# Reshaping a Nanobody Interface on an Anti-Sigma Factor Antagonist

The target is an anti-sigma factor antagonist from Cyanobacteriota, possibly one domain of it; the binder is a nanobody. Residues are numbered sequentially along each chain.

Target sequence: MALANNCEEILLRPQGCLDLRGGRWLQQQLESIAPRRYKFWVVDLSSVEFIDSSGLVALVGGLNAATQAGARLILCGLRPSAQLIFDITQLDRVFTIFETYEALLASLSIPEEVSLL

Starting nanobody sequence: QVQLQESGGGLVQAGGSLRLSCAASGSFSYIIFMGWYRQAPGKQRELVAAIYSNGRTEYANSVKGRFTISRDNAANTVYLQMNSLKPEDTAVYYCNVLARIRRNWFQVYWGQGTQVTVSS

Here is the predicted structure of the unmutated complex.
Amino acid sequence: MALANNCEEILLRPQGCLDLRGGRWLQQQLESIAPRRYKFWVVDLSSVEFIDSSGLVALVGGLNAATQAGARLILCGLRPSAQLIFDITQLDRVFTIFETYEALLASLSIPEEVSLL
Amino acid sequence: QVQLQESGGGLVQAGGSLRLSCAASGSFSYIIFMGWYRQAPGKQRELVAAIYSNGRTEYANSVKGRFTISRDNAANTVYLQMNSLKPEDTAVYYCNVLARIRRNWFQVYWGQGTQVTVSS
């Protein structure tokens, strides 16, 4: 399910399986939003139970598409069941990943000039 | 750029075996996974099998126990051993590779496809 946010970011919340079908859905959503010039493309994976190789293709395709559109792709809510595939592929070192969407929002709201410790 | 060279398809009787191969060559940092998809006439493309760089595998339920995917990391080549073939395995089989080309840039590559036909 795609949720639009104001001007700076857009939130996509895939559900169930990020497999061939789920991956195609995600790719189509990201393609539809690319012309809208959001700064951040956020994919919240907290409702994704399972990711296979087809899902990884979709996520990497999204990363490349965001780069080409001048946007940043950000993931959040990666579940333990999916963390293993990121570890073995080293994609956890490639994607910007937050524990939750709320943690991401807190990060985006903090001005660079304010040090939090 | 990455180039894929597929081989091994053909016509076989039900119960027979075929071995598909796909070799990846060209410029890349490393290959994240290699695998096979298939598409029968009038059907959507489906995953058959994939193998990750650490040896982990994925299989479609319809081929478990009959197909075995393996990888030669030195040759960047993936193999699909297809045993106990059935007419419903008839499809075009496509090699699929996800590769890291350079820092934070990844590419998906698809082979041209190889026909597998299983006669009854």

Every structure and every effect on binding described here is computed by a structure prediction model and its scoring of the interface; none is measured.

## 1. Positions 33 and 100

The first variant carries F to L at position 33 and R to Q at position 100. In the starting design, F33 in CDR1 packs on the target's S53 and V57, while R100 in CDR3 has no steady target contact.

The variant is superior by the score and becomes the incumbent. L33 still packs on S53 but no longer on V57, and the binder's W105 loses its packing on target N64 and Q68. With fewer contacts than before, the interface does not explain the gain, and neither substitution can be credited alone.

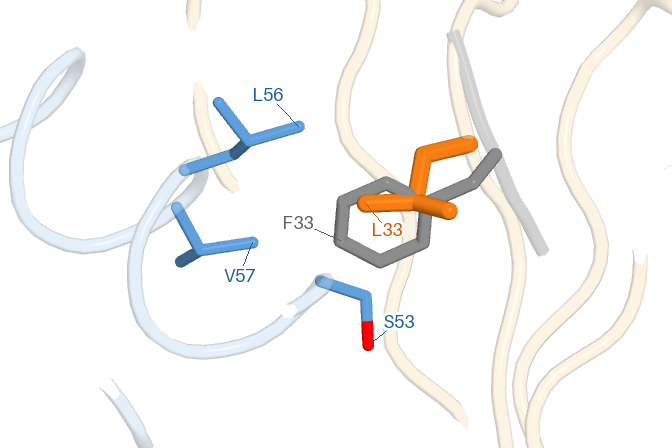
Close-up of F to L at position 33, old side chain gray, new one orange, and target S53, L56 and V57 blue. Each close-up shows one of several predicted models, with close polar atoms joined by dashes; the text follows the consensus of the predictions, so the two can differ.

## 2. Positions 50 and 53

Two CDR2 substitutions come next: A to T at position 50 and S to T at position 53. The binder's A50 only grazes the target's S53, and the binder's own S53 lightly meets target I88.

This is a poorer predicted binder, so the incumbent stays. T50 does gain packing and a hydrogen bond on target S53. The binder's E58, however, loses its packing on that serine and its hydrogen bond to the serine's side chain. A likely reading is that the new hydroxyl competes with E58 for the same small polar residue.

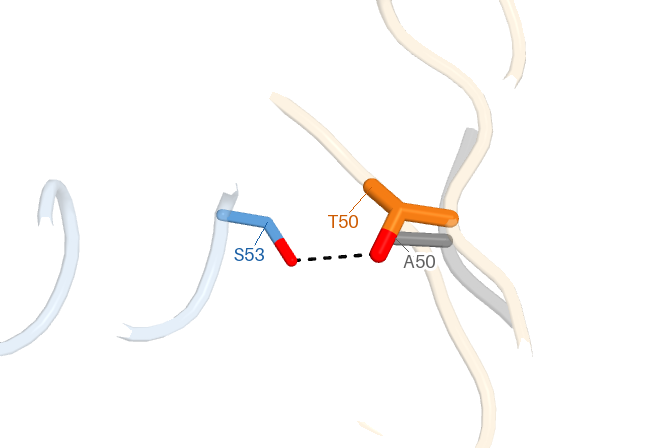
Close-up of A to T at position 50, with target S53.

## 3. Positions 32, 98 and 108

Here I becomes E at position 32, L becomes Y at position 98, and V becomes I at position 108. In the incumbent, I32 in CDR1 packs on target T89, while L98 and V108 in CDR3 pack on V60 and V57.

The variant ranks far lower and is set aside. The model finds no placement it trusts, so there are no new contacts to read. A negative charge replacing the greasy I32 is a plausible contributor, but the three substitutions cannot be separated.

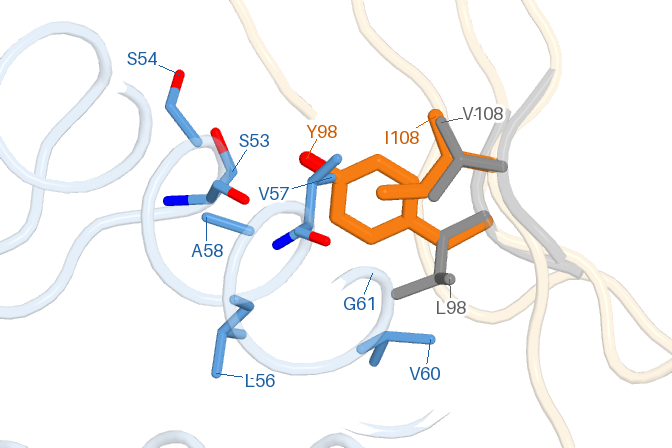
Close-up of L to Y at position 98 and V to I at position 108, laid onto the incumbent's pose, with target S53, V57 and V60 among the residues drawn.

## 4. Positions 52, 54 and 56

This variant changes CDR2 in three places: Y to D at position 52, N to W at position 54, and R to H at position 56. Y52 packs on the target's S53, I85, I88 and T89, and its side chain hydrogen-bonds to the backbone of S53. N54 packs on I88, and R56 lightly touches L84 and I88.

By the score it is far inferior, and the incumbent holds. Again no dependable pose emerges. Aspartate offers no aromatic ring to cover the isoleucines, which may account for part of the loss, though the other two changes may matter too.

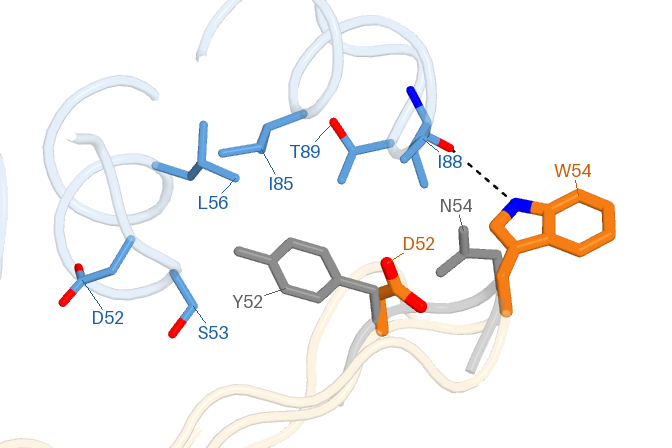
Close-up of Y to D at position 52 and N to W at position 54, with target S53, I85, I88 and T89 among the residues drawn.

## 5. Positions 33, 58 and 104

The substitutions are L to F at position 33, which restores the starting residue, E to K at position 58, and N to L at position 104. L33 packs on target S53. E58, in CDR2, packs on D52 and S53 and hydrogen-bonds to both the backbone and side chain of S53, despite sitting close to the like charge of D52. N104 has no steady contact.

The result is a much poorer predicted binder, and the incumbent is kept. Lysine would bring a charge opposite to that of D52, yet the model reaches no reliable pose. Losing the glutamate's hydrogen bonds is one possible cause among three changes.

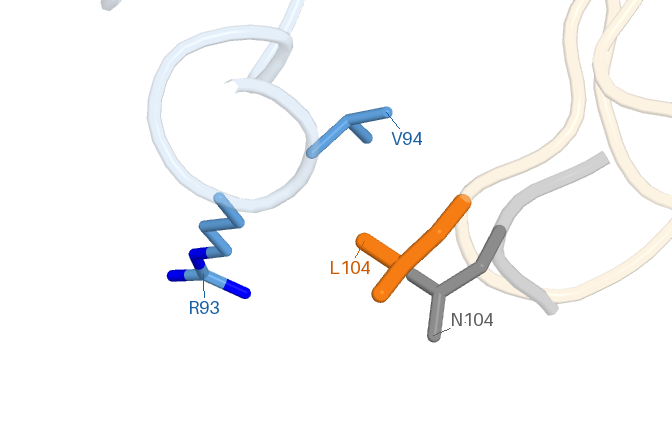
Close-up of N to L at position 104, laid onto the incumbent's pose, with target R93 and V94.

## 6. Position 52

A single substitution, Y to F at position 52, removes only the hydroxyl from a residue that packs on target S53, I85, I88 and T89 and hydrogen-bonds to the backbone of S53.

The variant is inferior by the score, and the incumbent remains. F52 keeps all four packing contacts but loses the hydrogen bond. Nearby, R56 gains packing on I88 as N54 loses it. The simplest inference is that the tyrosine's hydroxyl earns its place.

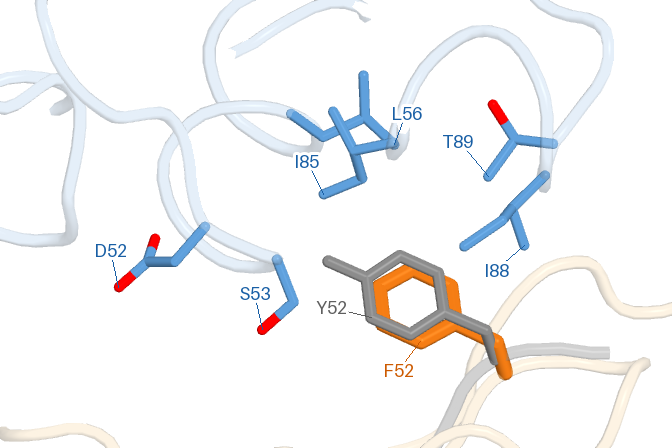
Close-up of Y to F at position 52, with target S53, I85, I88 and T89 among the residues drawn.

## 7. Positions 98 and 106

Two CDR3 side chains shrink: L to A at position 98 and F to V at position 106. L98 packs on target V60. F106 packs on V60, L91 and V94, and its backbone hydrogen-bonds to N64.

The score is practically level, so the incumbent is not replaced. A98 makes no steady contact, and V106 gives up L91 but keeps V60, V94 and the backbone bond. Meanwhile the binder's L33 gains packing on L56, and its V108 on V60. These new greasy contacts may offset the lost ones.

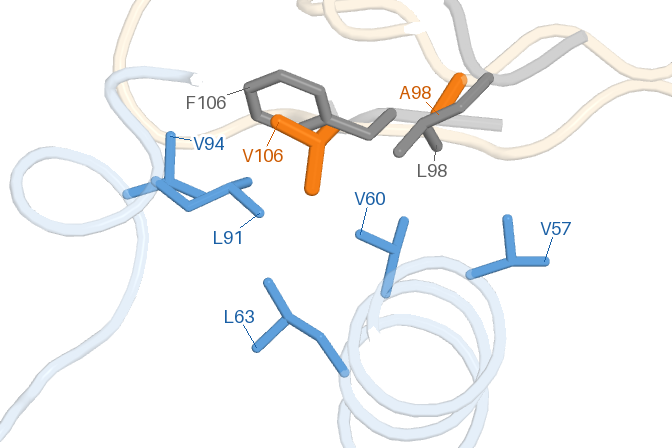
Close-up of F to V at position 106 and L to A at position 98, with target V60, L91 and V94 among the residues drawn.

## 8. Positions 32 and 50

The pair is I to Y at position 32 and A to H at position 50. I32 packs on target T89, and A50 just brushes S53.

This variant ranks far below the incumbent, which carries on. No trustworthy pose results. Both substitutions add considerable bulk, which may be hard to accommodate, but the pair does not show which one does the damage.

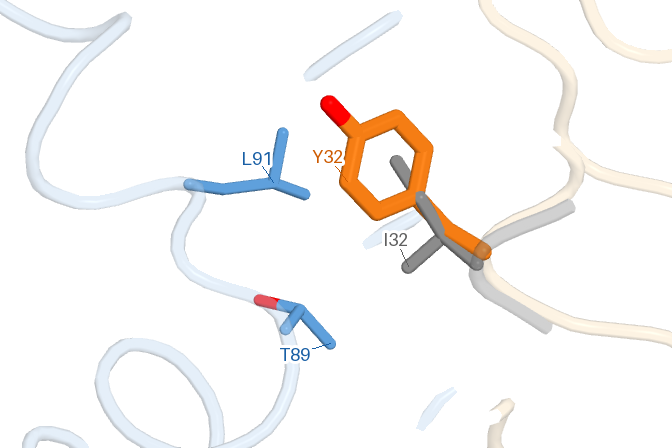
Close-up of I to Y at position 32, with target T89 and L91.

## 9. Position 106

Now F becomes W at position 106, with nothing else altered. F106 packs on the target's V60, L91 and V94, and its backbone hydrogen-bonds to N64.

The variant is a poorer predicted binder, leaving the incumbent in place. W106 retains the backbone bond and the packing on V94 but loses V60 and L91. The larger ring system probably fits this aliphatic patch less well.

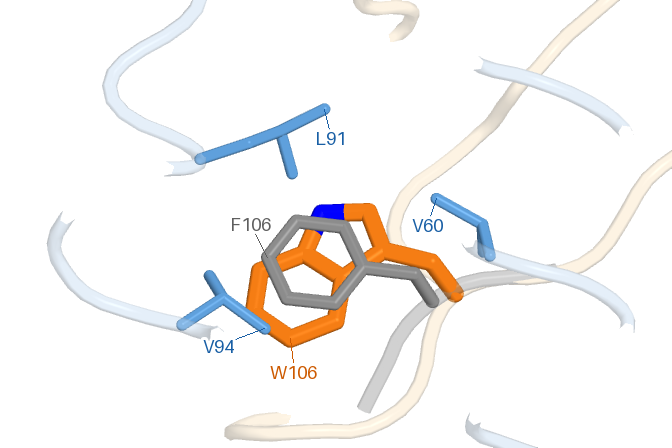
Close-up of F to W at position 106, with target V60, L91 and V94.

## 10. Positions 32 and 52

Here I to T at position 32 joins Y to F at position 52. I32 packs on target T89; Y52 packs on S53, I85, I88 and T89 and hydrogen-bonds to the backbone of S53.

Neither design stands clearly above the other, and the incumbent is retained. F52 again keeps its packing and loses its bond. T32 still packs on T89 and adds a hydrogen bond to that residue's backbone. Elsewhere, the binder's Y30 bonds to Q90, Q44 packs on R24, and the backbone of R45 bonds to R24, while F106 loses V60. Since Y to F alone ranks lower, the new polar contacts may compensate for the missing hydroxyl.

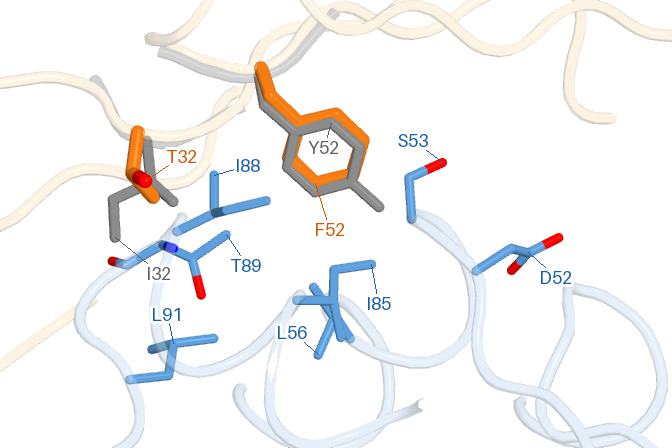
Close-up of Y to F at position 52 and I to T at position 32, with target S53, I85, I88 and T89 among the residues drawn.

## 11. Positions 30, 99 and 105

The substitutions are Y to R at position 30 in CDR1, with A to V at position 99 and W to G at position 105 in CDR3. Y30 and A99 have no steady target contact in the incumbent, and W105 only skims N64.

This variant ranks higher and becomes the new incumbent. R30 now hydrogen-bonds to the backbone of target T89, whereas V99 and G105 make no steady contact. The new bond is a reasonable explanation, but the three changes arrive together.

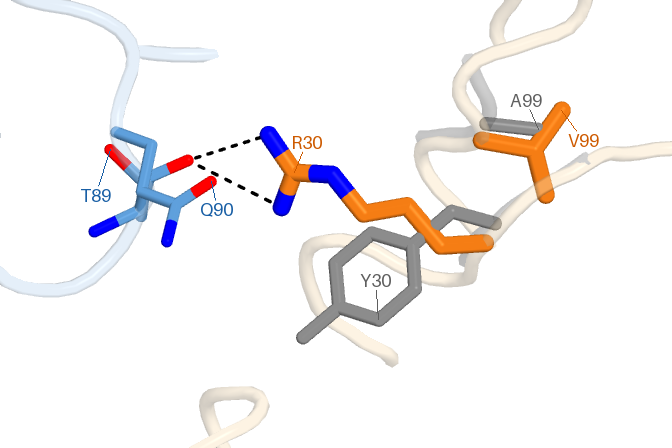
Close-up of Y to R at position 30 and A to V at position 99, with target T89 and Q90.

## 12. Position 58

E to N at position 58 is tested alone. E58 packs on target D52 and S53 and makes two kinds of hydrogen bond to S53, to its backbone and to its side chain, while lying near the negative charge of D52.

The variant is far inferior by the score, so the incumbent survives. N58 relieves the like charge but merely grazes D52 and S53, with no hydrogen bond. Asparagine's shorter side chain probably cannot replace the glutamate's bonds, which seem to outweigh the repulsion.

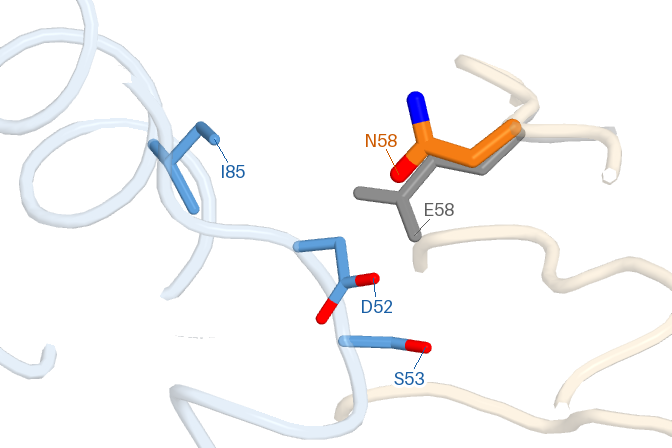
Close-up of E to N at position 58, with target D52, S53 and I85.

## 13. Positions 30, 96 and 104

Three residues change: R to N at position 30, N to S at position 96, and N to I at position 104. R30 hydrogen-bonds to the backbone of target T89, N96 in CDR3 lightly touches V57, and N104 has no steady contact.

The score falls a long way, and the incumbent continues. None of the three new residues makes steady contact with the target. Losing the arginine's hydrogen bond may contribute, but this variant cannot isolate it.

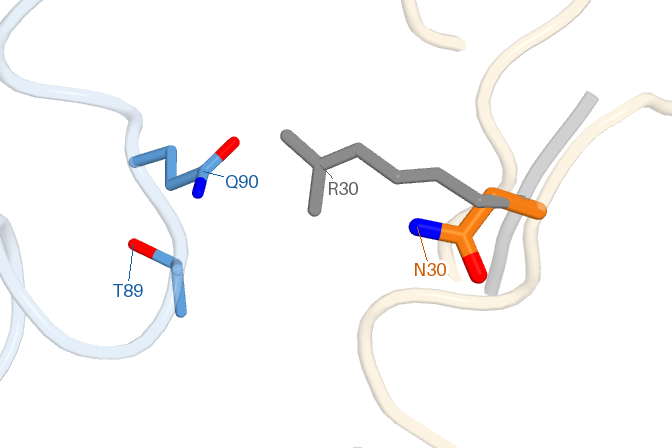
Close-up of R to N at position 30, with target T89 and Q90.

## 14. Positions 30, 96 and 104

The same positions take other residues: R to H at position 30, N to V at position 96, and N to S at position 104. The incumbent's contacts are as before: R30 on the backbone of T89, N96 brushing V57, and N104 unengaged.

It proves a far poorer predicted binder, and the incumbent is unchanged. The model offers no pose worth reading. Histidine is shorter than arginine and may not sustain the bond to T89, though the companion changes leave this open.

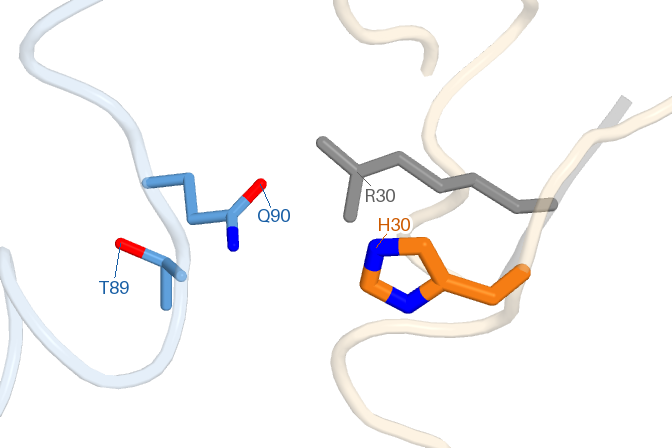
Close-up of R to H at position 30, with target T89 and Q90.

## 15. Position 52

Y to V at position 52 stands alone. The tyrosine packs on target S53, I85, I88 and T89 and hydrogen-bonds to the backbone of S53.

The variant ranks far lower; the incumbent stands. V52 packs only on I88 and makes no hydrogen bond. Valine has neither the ring's breadth nor a hydroxyl, so both parts of the tyrosine's role are probably lost together.

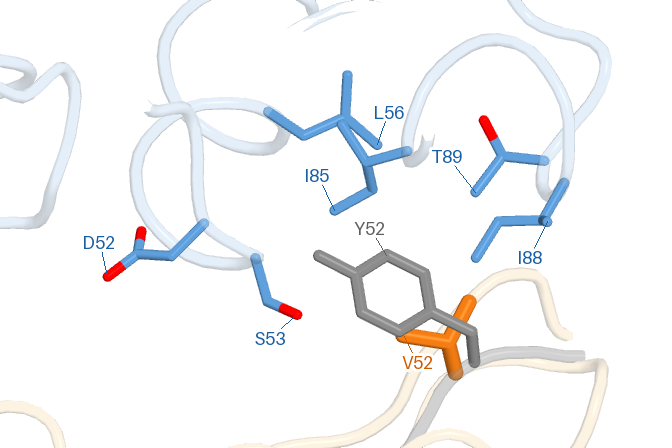
Close-up of Y to V at position 52, with target S53, I85, I88 and T89 among the residues drawn.

## 16. Positions 52, 104 and 106

This variant combines Y to H at position 52, N to G at position 104, and F to S at position 106. Y52 has the contacts just described, and N104 has none that are steady. F106 now packs on target L91 and V94, with its backbone bonded to N64.

By the score it is much inferior, and the incumbent is kept. H52 bonds to the side chain of S53 and packs only on I85. S106 keeps the backbone bond but none of the packing, and G104 remains without steady contact. The backbone of R45 gains a bond to R24. Lost greasy packing is the likely cost, shared between positions 52 and 106 in unknown proportion.

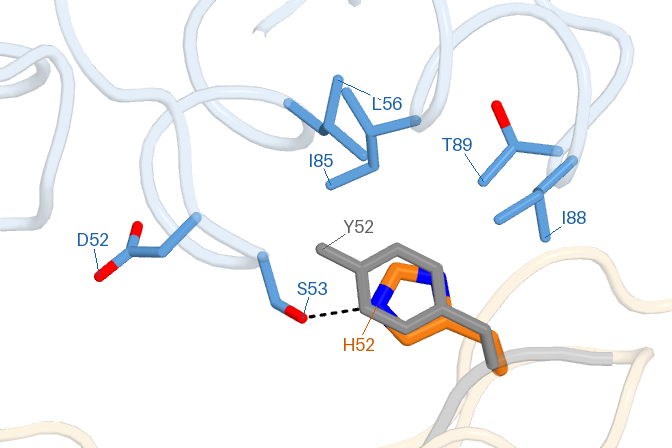
Close-up of Y to H at position 52, with target S53, I85, I88 and T89 among the residues drawn.

## 17. Position 96

N to E at position 96 is the only change. N96 lightly touches target V57.

The variant is inferior by the score, so the incumbent remains. E96 touches V57 just as lightly, and the contacts therefore do not explain the drop.

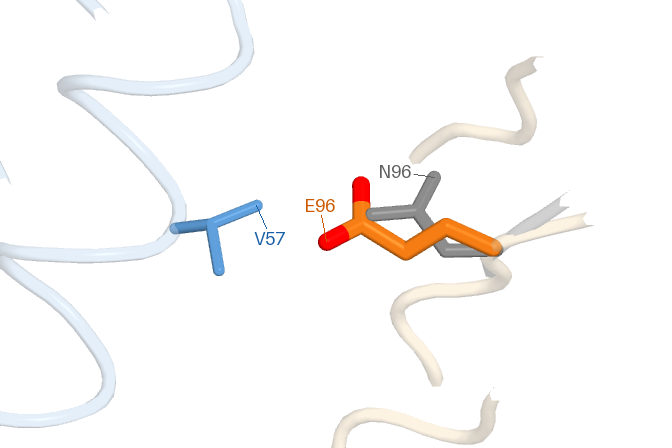
Close-up of N to E at position 96, with target V57.

## 18. Positions 33 and 106

L to S at position 33 is paired with F to R at position 106. L33 packs on target S53; F106 packs on L91 and V94, and its backbone bonds to N64.

The pair ranks far below the incumbent, which is retained. No credible pose is found. Placing a positive charge against the aliphatic L91 and V94 is a likely problem, but the loss of L33 may add to it.

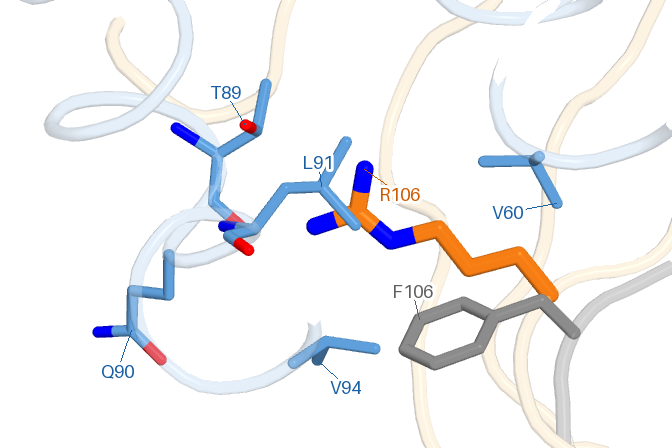
Close-up of F to R at position 106, laid onto the incumbent's pose, with target V60, L91 and V94 among the residues drawn.

## 19. Position 106

F to L at position 106 is made alone. The phenylalanine packs on target L91 and V94, with its backbone hydrogen-bonded to N64.

The variant is a better predicted binder and replaces the incumbent. L106 keeps those contacts and adds packing on V60, while the binder's R56 gains packing on I85. A compact, flexible aliphatic side chain plausibly suits this patch better than a flat ring.

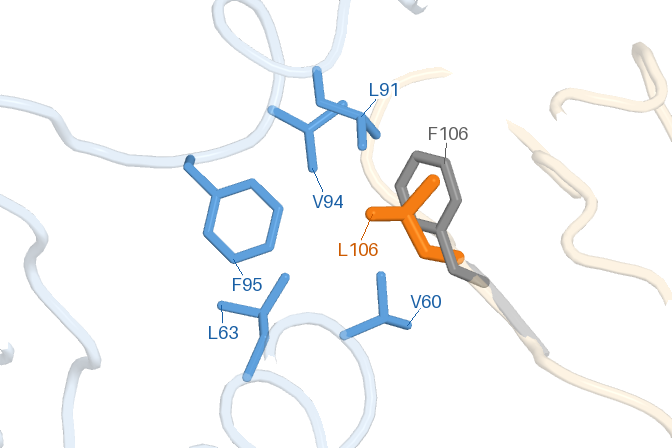
Close-up of F to L at position 106, with target V60, L91 and V94 among the residues drawn.

## The final design

This last variant is the best of the series, ranking far above the starting design by the score, with a confidently predicted interface.

Final nanobody sequence: QVQLQESGGGLVQAGGSLRLSCAASGSFSRIILMGWYRQAPGKQRELVAAIYSNGRTEYANSVKGRFTISRDNAANTVYLQMNSLKPEDTAVYYCNVLVQIRRNGLQVYWGQGTQVTVSS

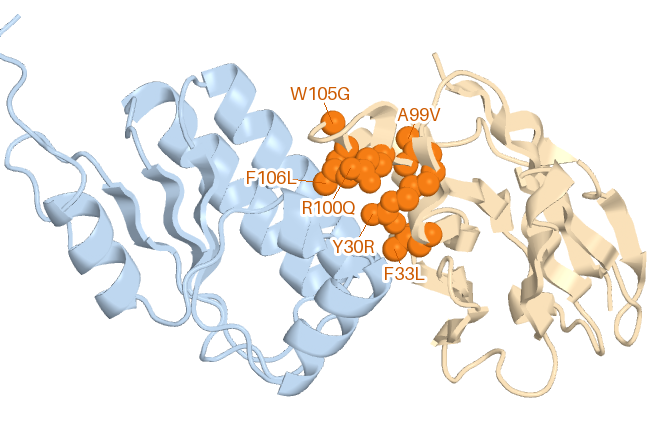
The whole final complex, target pale blue and binder pale orange, with the side chains that differ from the start as orange spheres.

## What this target wants from a binder

The predictions favor a polar grip on target S53 beside greasy packing on its neighbors. Position 52 wants tyrosine: phenylalanine alone costs the hydrogen bond and some score, and valine alone costs far more. Aspartate and histidine also fare badly, though only in company. Position 58 wants glutamate, despite the nearby D52. Asparagine alone is far worse, and lysine appears only in a failed combination.

Position 106 faces V60, L91 and V94 and favors a mid-sized aliphatic side chain. Leucine beats phenylalanine, tryptophan is worse, and valine holds level alongside a change at position 98. Serine and arginine appear only in variants that rank far lower. The backbone bond to N64 persists even in poor variants, so it is not enough alone.

Around this core the evidence is softer. Position 32 suits isoleucine and seems to tolerate threonine, while glutamate and tyrosine occur in failed combinations. Leucine at position 33 and arginine at position 30 both enter with improvements, but never alone. Position 96 favors asparagine over glutamate for reasons the contacts do not show.

The predictions advise against charge on the aliphatic patch, against trimming Y52 or E58, and against assuming that a new contact is a net gain: the added hydrogen bond at position 50 comes with losses at E58 and a lower rank.